Biochemist: The target is a MarR family DNA-binding transcriptional regulator from Fructobacillus, possibly just one domain of it, and the design is a 76-residue minibinder.

Target: MASNEELQAFQNSTSQTFFALYTDWFRQMKSQLRRIGLTHPQVQVLAALQELNLKEDEVTQVMVAKKADIDPMTASAIITKLARADYLDRFPGKKKARTKALRINANGQAHLDEALAILSDFEKDYWKDQNPNRQALIEAAKKSL

Starting binder: SLKEKIKKMKEYMREMIKNYSFPPWEREIFEDVIEDDDEDLEESLEDAVKVIIYMGRIASEEAEEEALEFLKEVLQ

Computed backbone of the complex, before any changes:
């Protein structure tokens, strides 16, 4: 049976504080993106797709998943949703018969641009000098990563 | 029918969300799949299969095995 001291050490631990910060950060970011009807995973996929479209002749789902650092199974579901929303186009791949090539379209580009502007403002508001401890944390994290 | 299979899979996903505490980022993906209009039934089925496997995998080893058995039964 865990002691009161052990339970309090857990509740006050650095790991629990990190989890609380992550949860707060994610909740606020989600709230901002809701204004344009995109989720954070959708923005990550669109951003990866746009970057790849600028430098590769043919972009596949596997390439997008790898670029976005997303599990391939969930990347597939996200890409399907974005295609149905008309933010990207899918067409037959040139190299393999069953591979689909992906391209962000004008509608997807416009929504991504708006999302990046929202996230840029959110970055300044959440991590800048409203709380000097947050700014110090992100500077230290940049050095660690 | 594909429609009935997809309906059963969405019910399974909803139960998984009720029974497990998934990280917020993954929950957004799962909820998107559950609420999809399923305009292309084969595509929706494939994505549902992948999501159910992934949900089980990140929930626990037991949940992954149960998810695979569920899929085996539904897809037979």
């Amino acid at each position: 049976m865990a002691s009161n001291e052990e339970l309090q050490a857990f509740q006050n631990s650095t790991s629990q504080t990190f989890f609380a910060l992550y949860t707060d950060w994610f909740r606020q970011m989600k709230s901002q993106l809701r204004r344009i009807g995109l989720t954070h995973p959708q923005v990550q996929v669109l951003a990866a797709l746009q970057e790849l479209n600028l430098k590769e002749d043919e972009v596949t789902q596997v390439m997008v998943a790898k670029k976005a650092d997303i599990d391939p199974m969930t990347a597939s579901a996200i890409i399907t949703k974005l295609a149905r929303a008309d933010y990207l186009d899918r067409f037959p791949g040139k190299k393999k018969a069953r591979t689909k090539a992906l391209r962000i379209n004008a509608n997807g580009q416009a929504h991504l641009d708006e999302a990046l502007a929202i996230l840029s403002d959110f970055e300044k508001d959440y991590w800048k000098d409203q709380n000097p401890n947050r700014q110090a944390l992100i500077e230290a994290a940049k050095k660690s990563l | 029918s594909l429609k009935e299979k997809i309906k059963k899979m969405k019910e399974y996903m909803r139960e998984m969300i009720k029974n497990y505490s998934f990280p917020p980022w993954e929950r957004e993906i799962f909820e998107d799949v559950i609420e999809d209009d399923d305009e292309d039934l084969e595509e929706s089925l494939e994505d549902a299969v992948k999501v159910i496997i992934y949900m089980g995998r990140i929930a626990s080893e037991e949940a992954e095995e149960e998810a695979l058995e569920f899929l085996k039964e539904v897809l037979q």

What does the site look like?

Structural biologist: It is mostly helical. The target offers nonpolar surface at Y22, F26, P41, I70, M73 and I78, polar groups at Q42, S76 and T80, and positive charges at K30, K81 and R84. The binder meets it mainly with helices 2 and 4. All structures and binding effects here are computed, not measured, and may be mistaken.

Biochemist: What does E61P do to the binder?

Structural biologist: Predicted binding is about unchanged, so the starting design remains the running best. Position 61, in helix 5, makes no lasting target contact as either residue. Elsewhere, binder D32 gains a salt bridge to target K81, while binder E28 loses one to target K30.

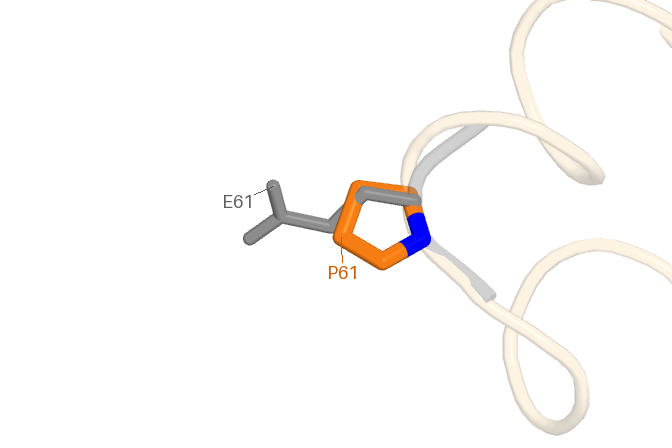
Close-up of E61P, with the old side chain gray and the new one orange; target residues, blue in these views, are too distant to appear. In every panel, a dashed line is a polar contact in that particular model; the text goes by what most predictions agree on, which may be fewer bonds.

Biochemist: And W25T+D38K?

Structural biologist: Computed binding goes down sharply, and no reliable complex emerges. Binder W25, in helix 2, lies against target F26, H40, P41 and I70 and hydrogen-bonds to H40. Threonine probably cannot cover that surface. But D38K also puts a positive charge near target R84, so either substitution could be responsible.

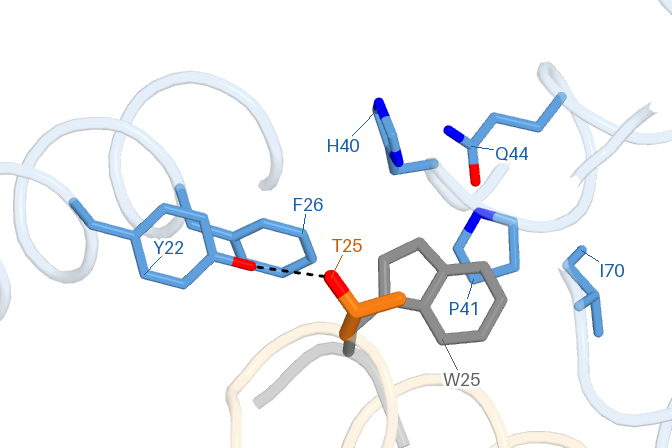
W25T with target Y22, F26, H40, P41, Q44 and I70.

Biochemist: How does I29V fare?

Structural biologist: It is predicted to bind more tightly and becomes the running best. Valine, in helix 2, touches the same target residues as isoleucine: P41, T74 and I78. Binder W25 trades its contacts with target H40 for a hydrogen bond to Q44 and contact with I78. The shorter side chain may give the tryptophan room to settle.

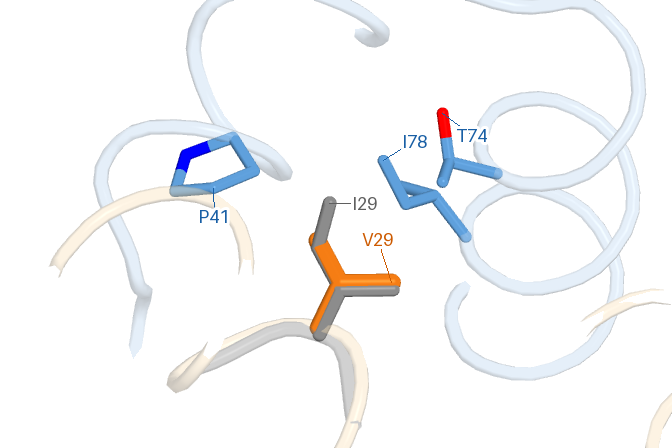
I29V with target P41, T74 and I78.

Biochemist: What about I53A+Y54M?

Structural biologist: The pair is expected to reduce affinity greatly. In helix 4, binder I53 rests on target M73, and Y54 on target D71 and T74. Shortening one and removing the other's ring plausibly strips away packing, though the candidate's placement is too uncertain to show it, and I cannot separate their effects.

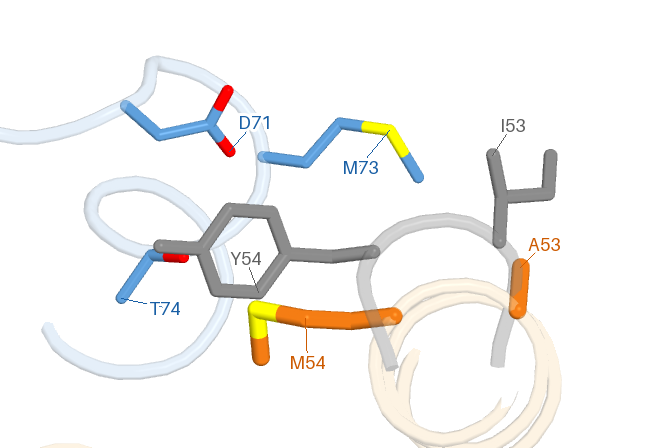
I53A+Y54M with target D71, M73 and T74.

Biochemist: What happens with A48V?

Structural biologist: Predicted binding is improved, and V48 is carried forward. Neither residue at this helix 4 position keeps contact with the target, so the effect seems indirect, perhaps through packing within the binder. Binder D32 and D36 now meet target K81, D32 through a salt bridge. Meanwhile binder E28 loses its bridge to target K30, and binder E43 lets go of target T80 and R90.

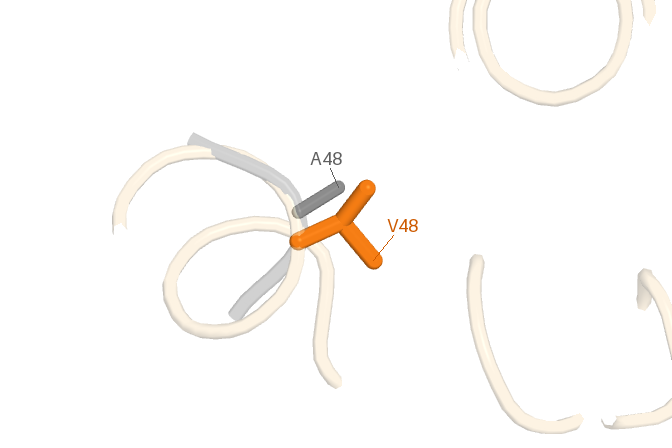
A48V, with no target residue close enough to draw.

Biochemist: And W25Y+D47N?

Structural biologist: Together they are predicted to diminish binding severely, leaving no dependable docking. Binder D47, in helix 4, hydrogen-bonds to target S76 and T80, and neutral asparagine may accept those bonds less well. Tyrosine at 25 brings a hydroxyl toward a largely nonpolar patch. Either could be the cause.

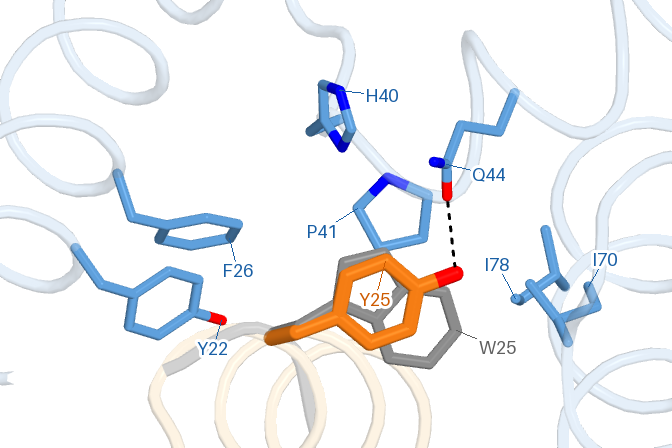
W25Y with target F26, P41, Q44, I70, I78 and their neighbors.

Biochemist: What does P24M give?

Structural biologist: Computed binding holds about level, and proline stays. In helix 2, binder P24 sits against target Y22 and F26. Methionine keeps those contacts and reaches T23 and R27 too, so touching more of the target does not necessarily help.

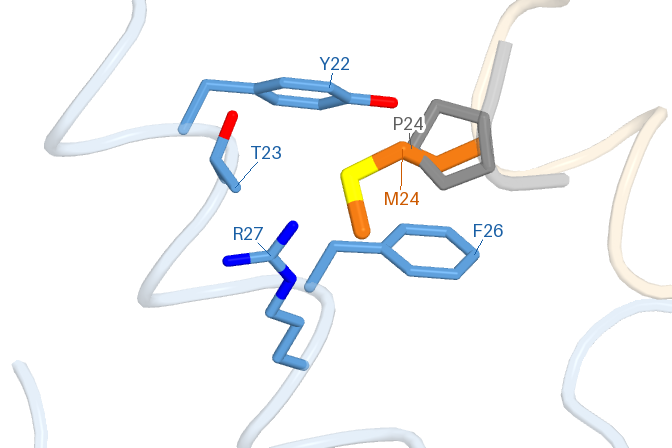
P24M with target Y22, T23, F26 and R27.

Biochemist: How about D47F?

Structural biologist: This candidate is predicted to bind far more weakly, and its position on the target becomes uncertain. Phenylalanine cannot hydrogen-bond to target S76 and T80, and its ring may crowd A77. Since this substitution stands alone, it points to a need for the aspartate, which would fit the asparagine candidate too.

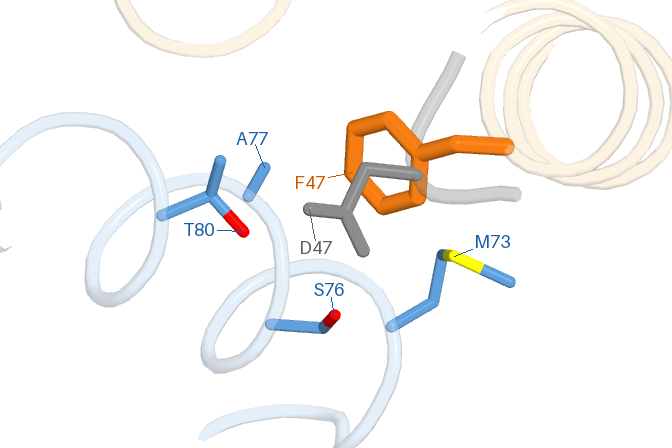
D47F with target M73, S76, A77 and T80.

Biochemist: And P24K+V33K+E43D?

Structural biologist: Predicted binding is greatly reduced, with no trustworthy complex. Lysines replace binder P24, beside the target's Y22 and F26 rings, and V33, which only grazes target A77. Binder E43, in helix 3, has no stable target contact by now. Charges in nonpolar surroundings could be costly, but no single substitution can be blamed.

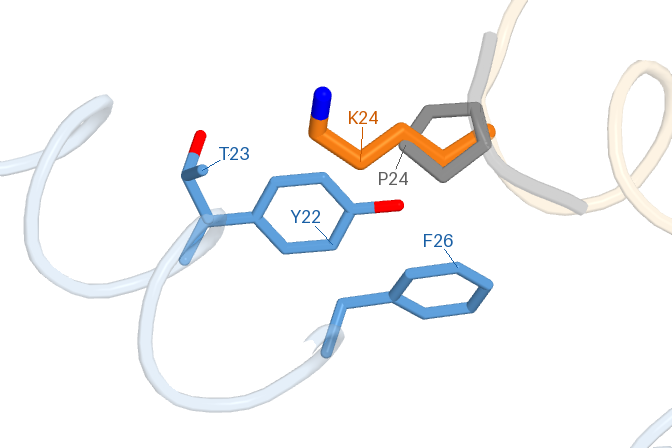
P24K with target Y22, T23 and F26.

Biochemist: What comes of W25L+V29I?

Structural biologist: It is expected to enhance affinity and becomes the running best. Leucine touches only target P41, giving up the tryptophan's contacts with F26, I70, I78 and Q44. The restored I29 still meets target P41, T74 and I78, and binder V51 gains contact with T74. The contacts do not readily explain the gain. Perhaps the positions share space, with valine suiting tryptophan and isoleucine suiting a smaller neighbor.

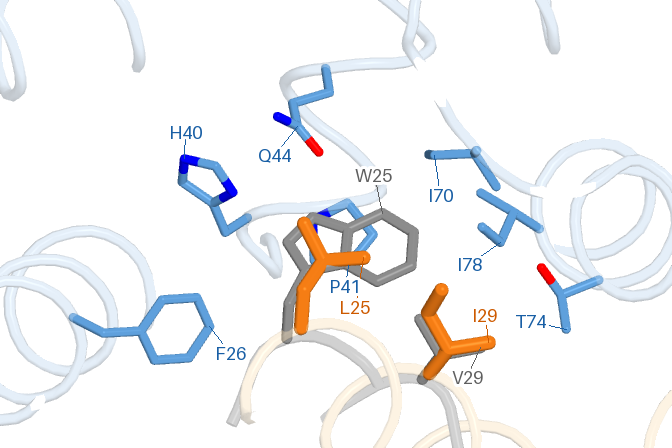
W25L+V29I with target F26, P41, Q44, I70, T74, I78 and nearby H40.

Biochemist: What about Y54D?

Structural biologist: Computed binding drops steeply, and the binder no longer docks convincingly. Its Y54 lies across target D71, M73 and T74. Aspartate removes that broad surface and puts a negative charge near D71. Losing the ring could account for both this result and the earlier methionine candidate, with repulsion an added cost here.

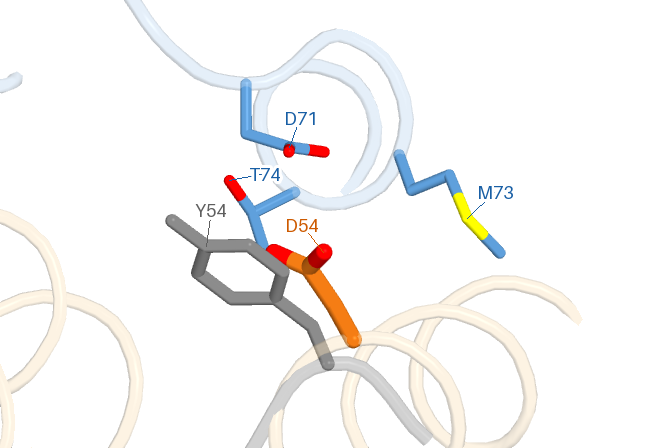
Y54D with target D71, M73 and T74.

Biochemist: And Y12F?

Structural biologist: Predicted binding is essentially the same, so tyrosine stays. This helix 1 position has no persistent target contact with or without the hydroxyl.

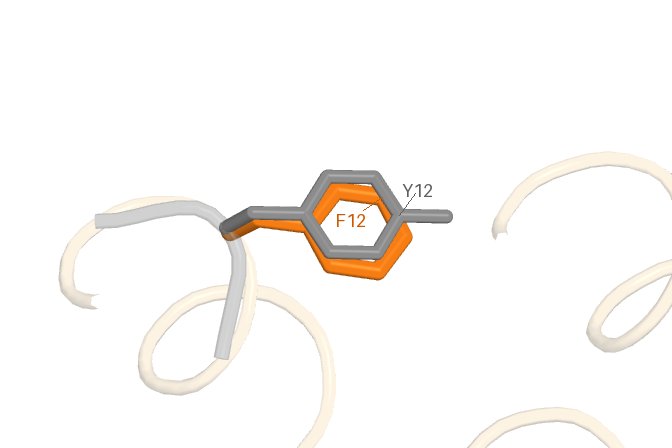
Y12F, with no target residue within drawing range.

Biochemist: What does M16L do?

Structural biologist: Expected affinity hardly moves, and methionine is kept. This exchanges similar nonpolar residues in helix 1, neither of which engages the target.

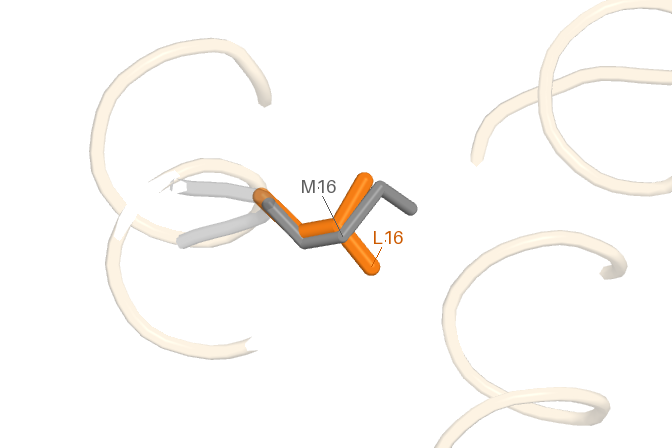
M16L, with no target residue near enough to show.

Biochemist: How does L25A+V51A turn out?

Structural biologist: The candidate is predicted to bind much more weakly, with no clear placement. Binder L25 touches target P41, and V51, in helix 4, touches target T74. Alanines probably leave gaps at both spots, though their shares of the loss are unknown.

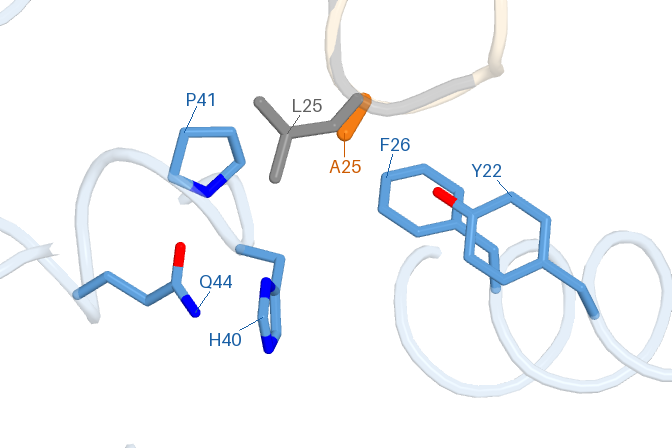
L25A with target Y22, F26, H40, P41 and Q44.

Biochemist: And V49T?

Structural biologist: Predicted binding is greatly reduced, although neither residue at this helix 4 position holds a target contact. Binder D36 moves its salt bridge from target K81 to R84, binder D40 loses packing against R84, and binder E43 regains target T80 and R90. Those shifts do not explain so large a drop. A hydroxyl might unsettle the binder's own nonpolar packing.

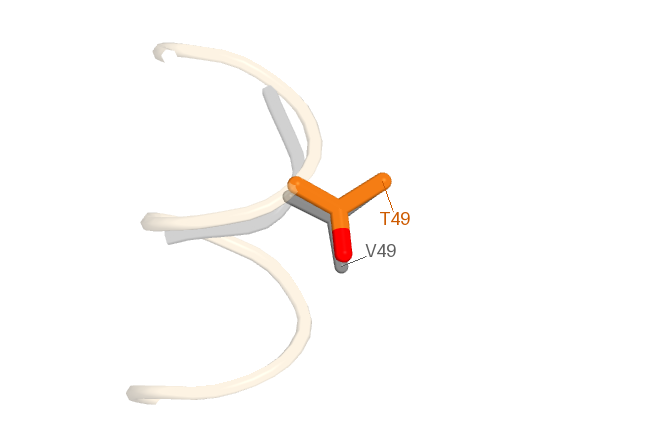
V49T, with no target residue in range.

Biochemist: What about M16L+I34L?

Structural biologist: Computed binding is about unchanged, and neither substitution is kept. Position 34, in helix 2, lacks a steady target contact before and after, as does 16. Binder D36 gains a salt bridge to target R84, without evident benefit.

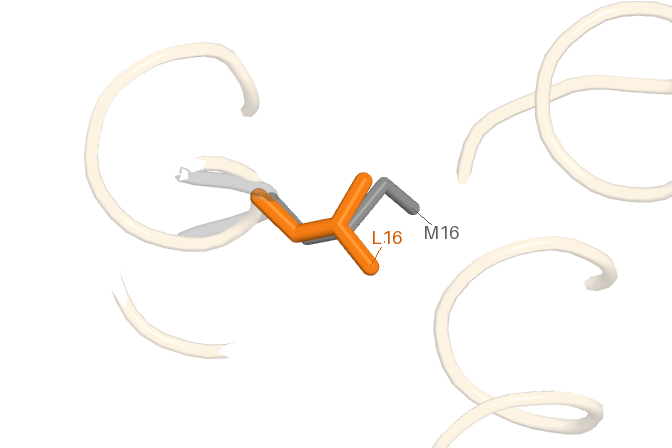
M16L, with no target residue close enough to appear.

Biochemist: And L25F+E61P+E66K?

Structural biologist: This set is predicted to boost binding and becomes the running best. Where leucine touches only target P41, phenylalanine also reaches F26, H40, Q44 and I70, though binder V51 loses target T74. Positions 61 and 66, in helix 5, stay clear of the target. The ring is a plausible source of the gain, especially as E61P alone is neutral in the starting design, but no candidate isolates it.

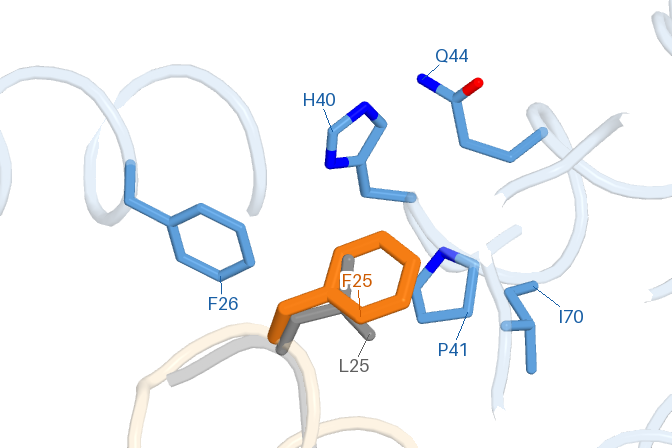
L25F with target F26, H40, P41, Q44 and I70.

Biochemist: Which design is best overall?

Structural biologist: That last candidate, which amounts to W25F+A48V+E61P+E66K relative to the start. It is predicted to bind far more tightly, with a confidently modelled interface.

Final binder: SLKEKIKKMKEYMREMIKNYSFPPFEREIFEDVIEDDDEDLEESLEDVVKVIIYMGRIASPEAEEKALEFLKEVLQ

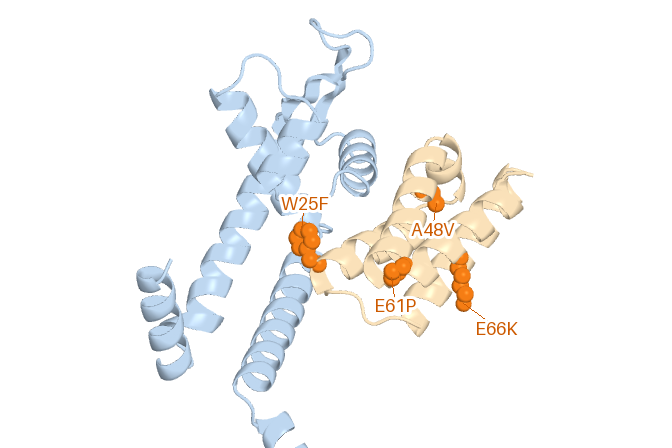
The whole final complex, with the target pale blue, the binder pale orange and side chains that differ from the start as orange spheres.

Biochemist: So what does this target want from a binder?

Structural biologist: The predictions favor a nonpolar center with polar contacts alongside. On binder helix 2, that means a large hydrophobic residue at 25, phenylalanine in the best design, against target F26, P41 and I70. Beside it goes a branched residue at 29, apparently sized to suit its neighbor, against target P41, T74 and I78. Position 24 accepts proline or methionine.

On helix 4, they favor aspartate at 47 for target S76 and T80, and tyrosine at 54 across D71, M73 and T74, with binder K50 and I53 also resting on M73. Valines are preferred at 48 and 49, despite lacking direct contact. Binder E31, D32 and D40 complement target K30, K81 and R84, although extra salt bridges do not reliably help.

The clearest things to avoid are a bulky nonpolar residue at 47, an acid at 54 and a polar residue at 49. Small residues at 25, 51 or 53 and lysines at 24, 33 or 38 also look risky, but that evidence comes only from combined substitutions.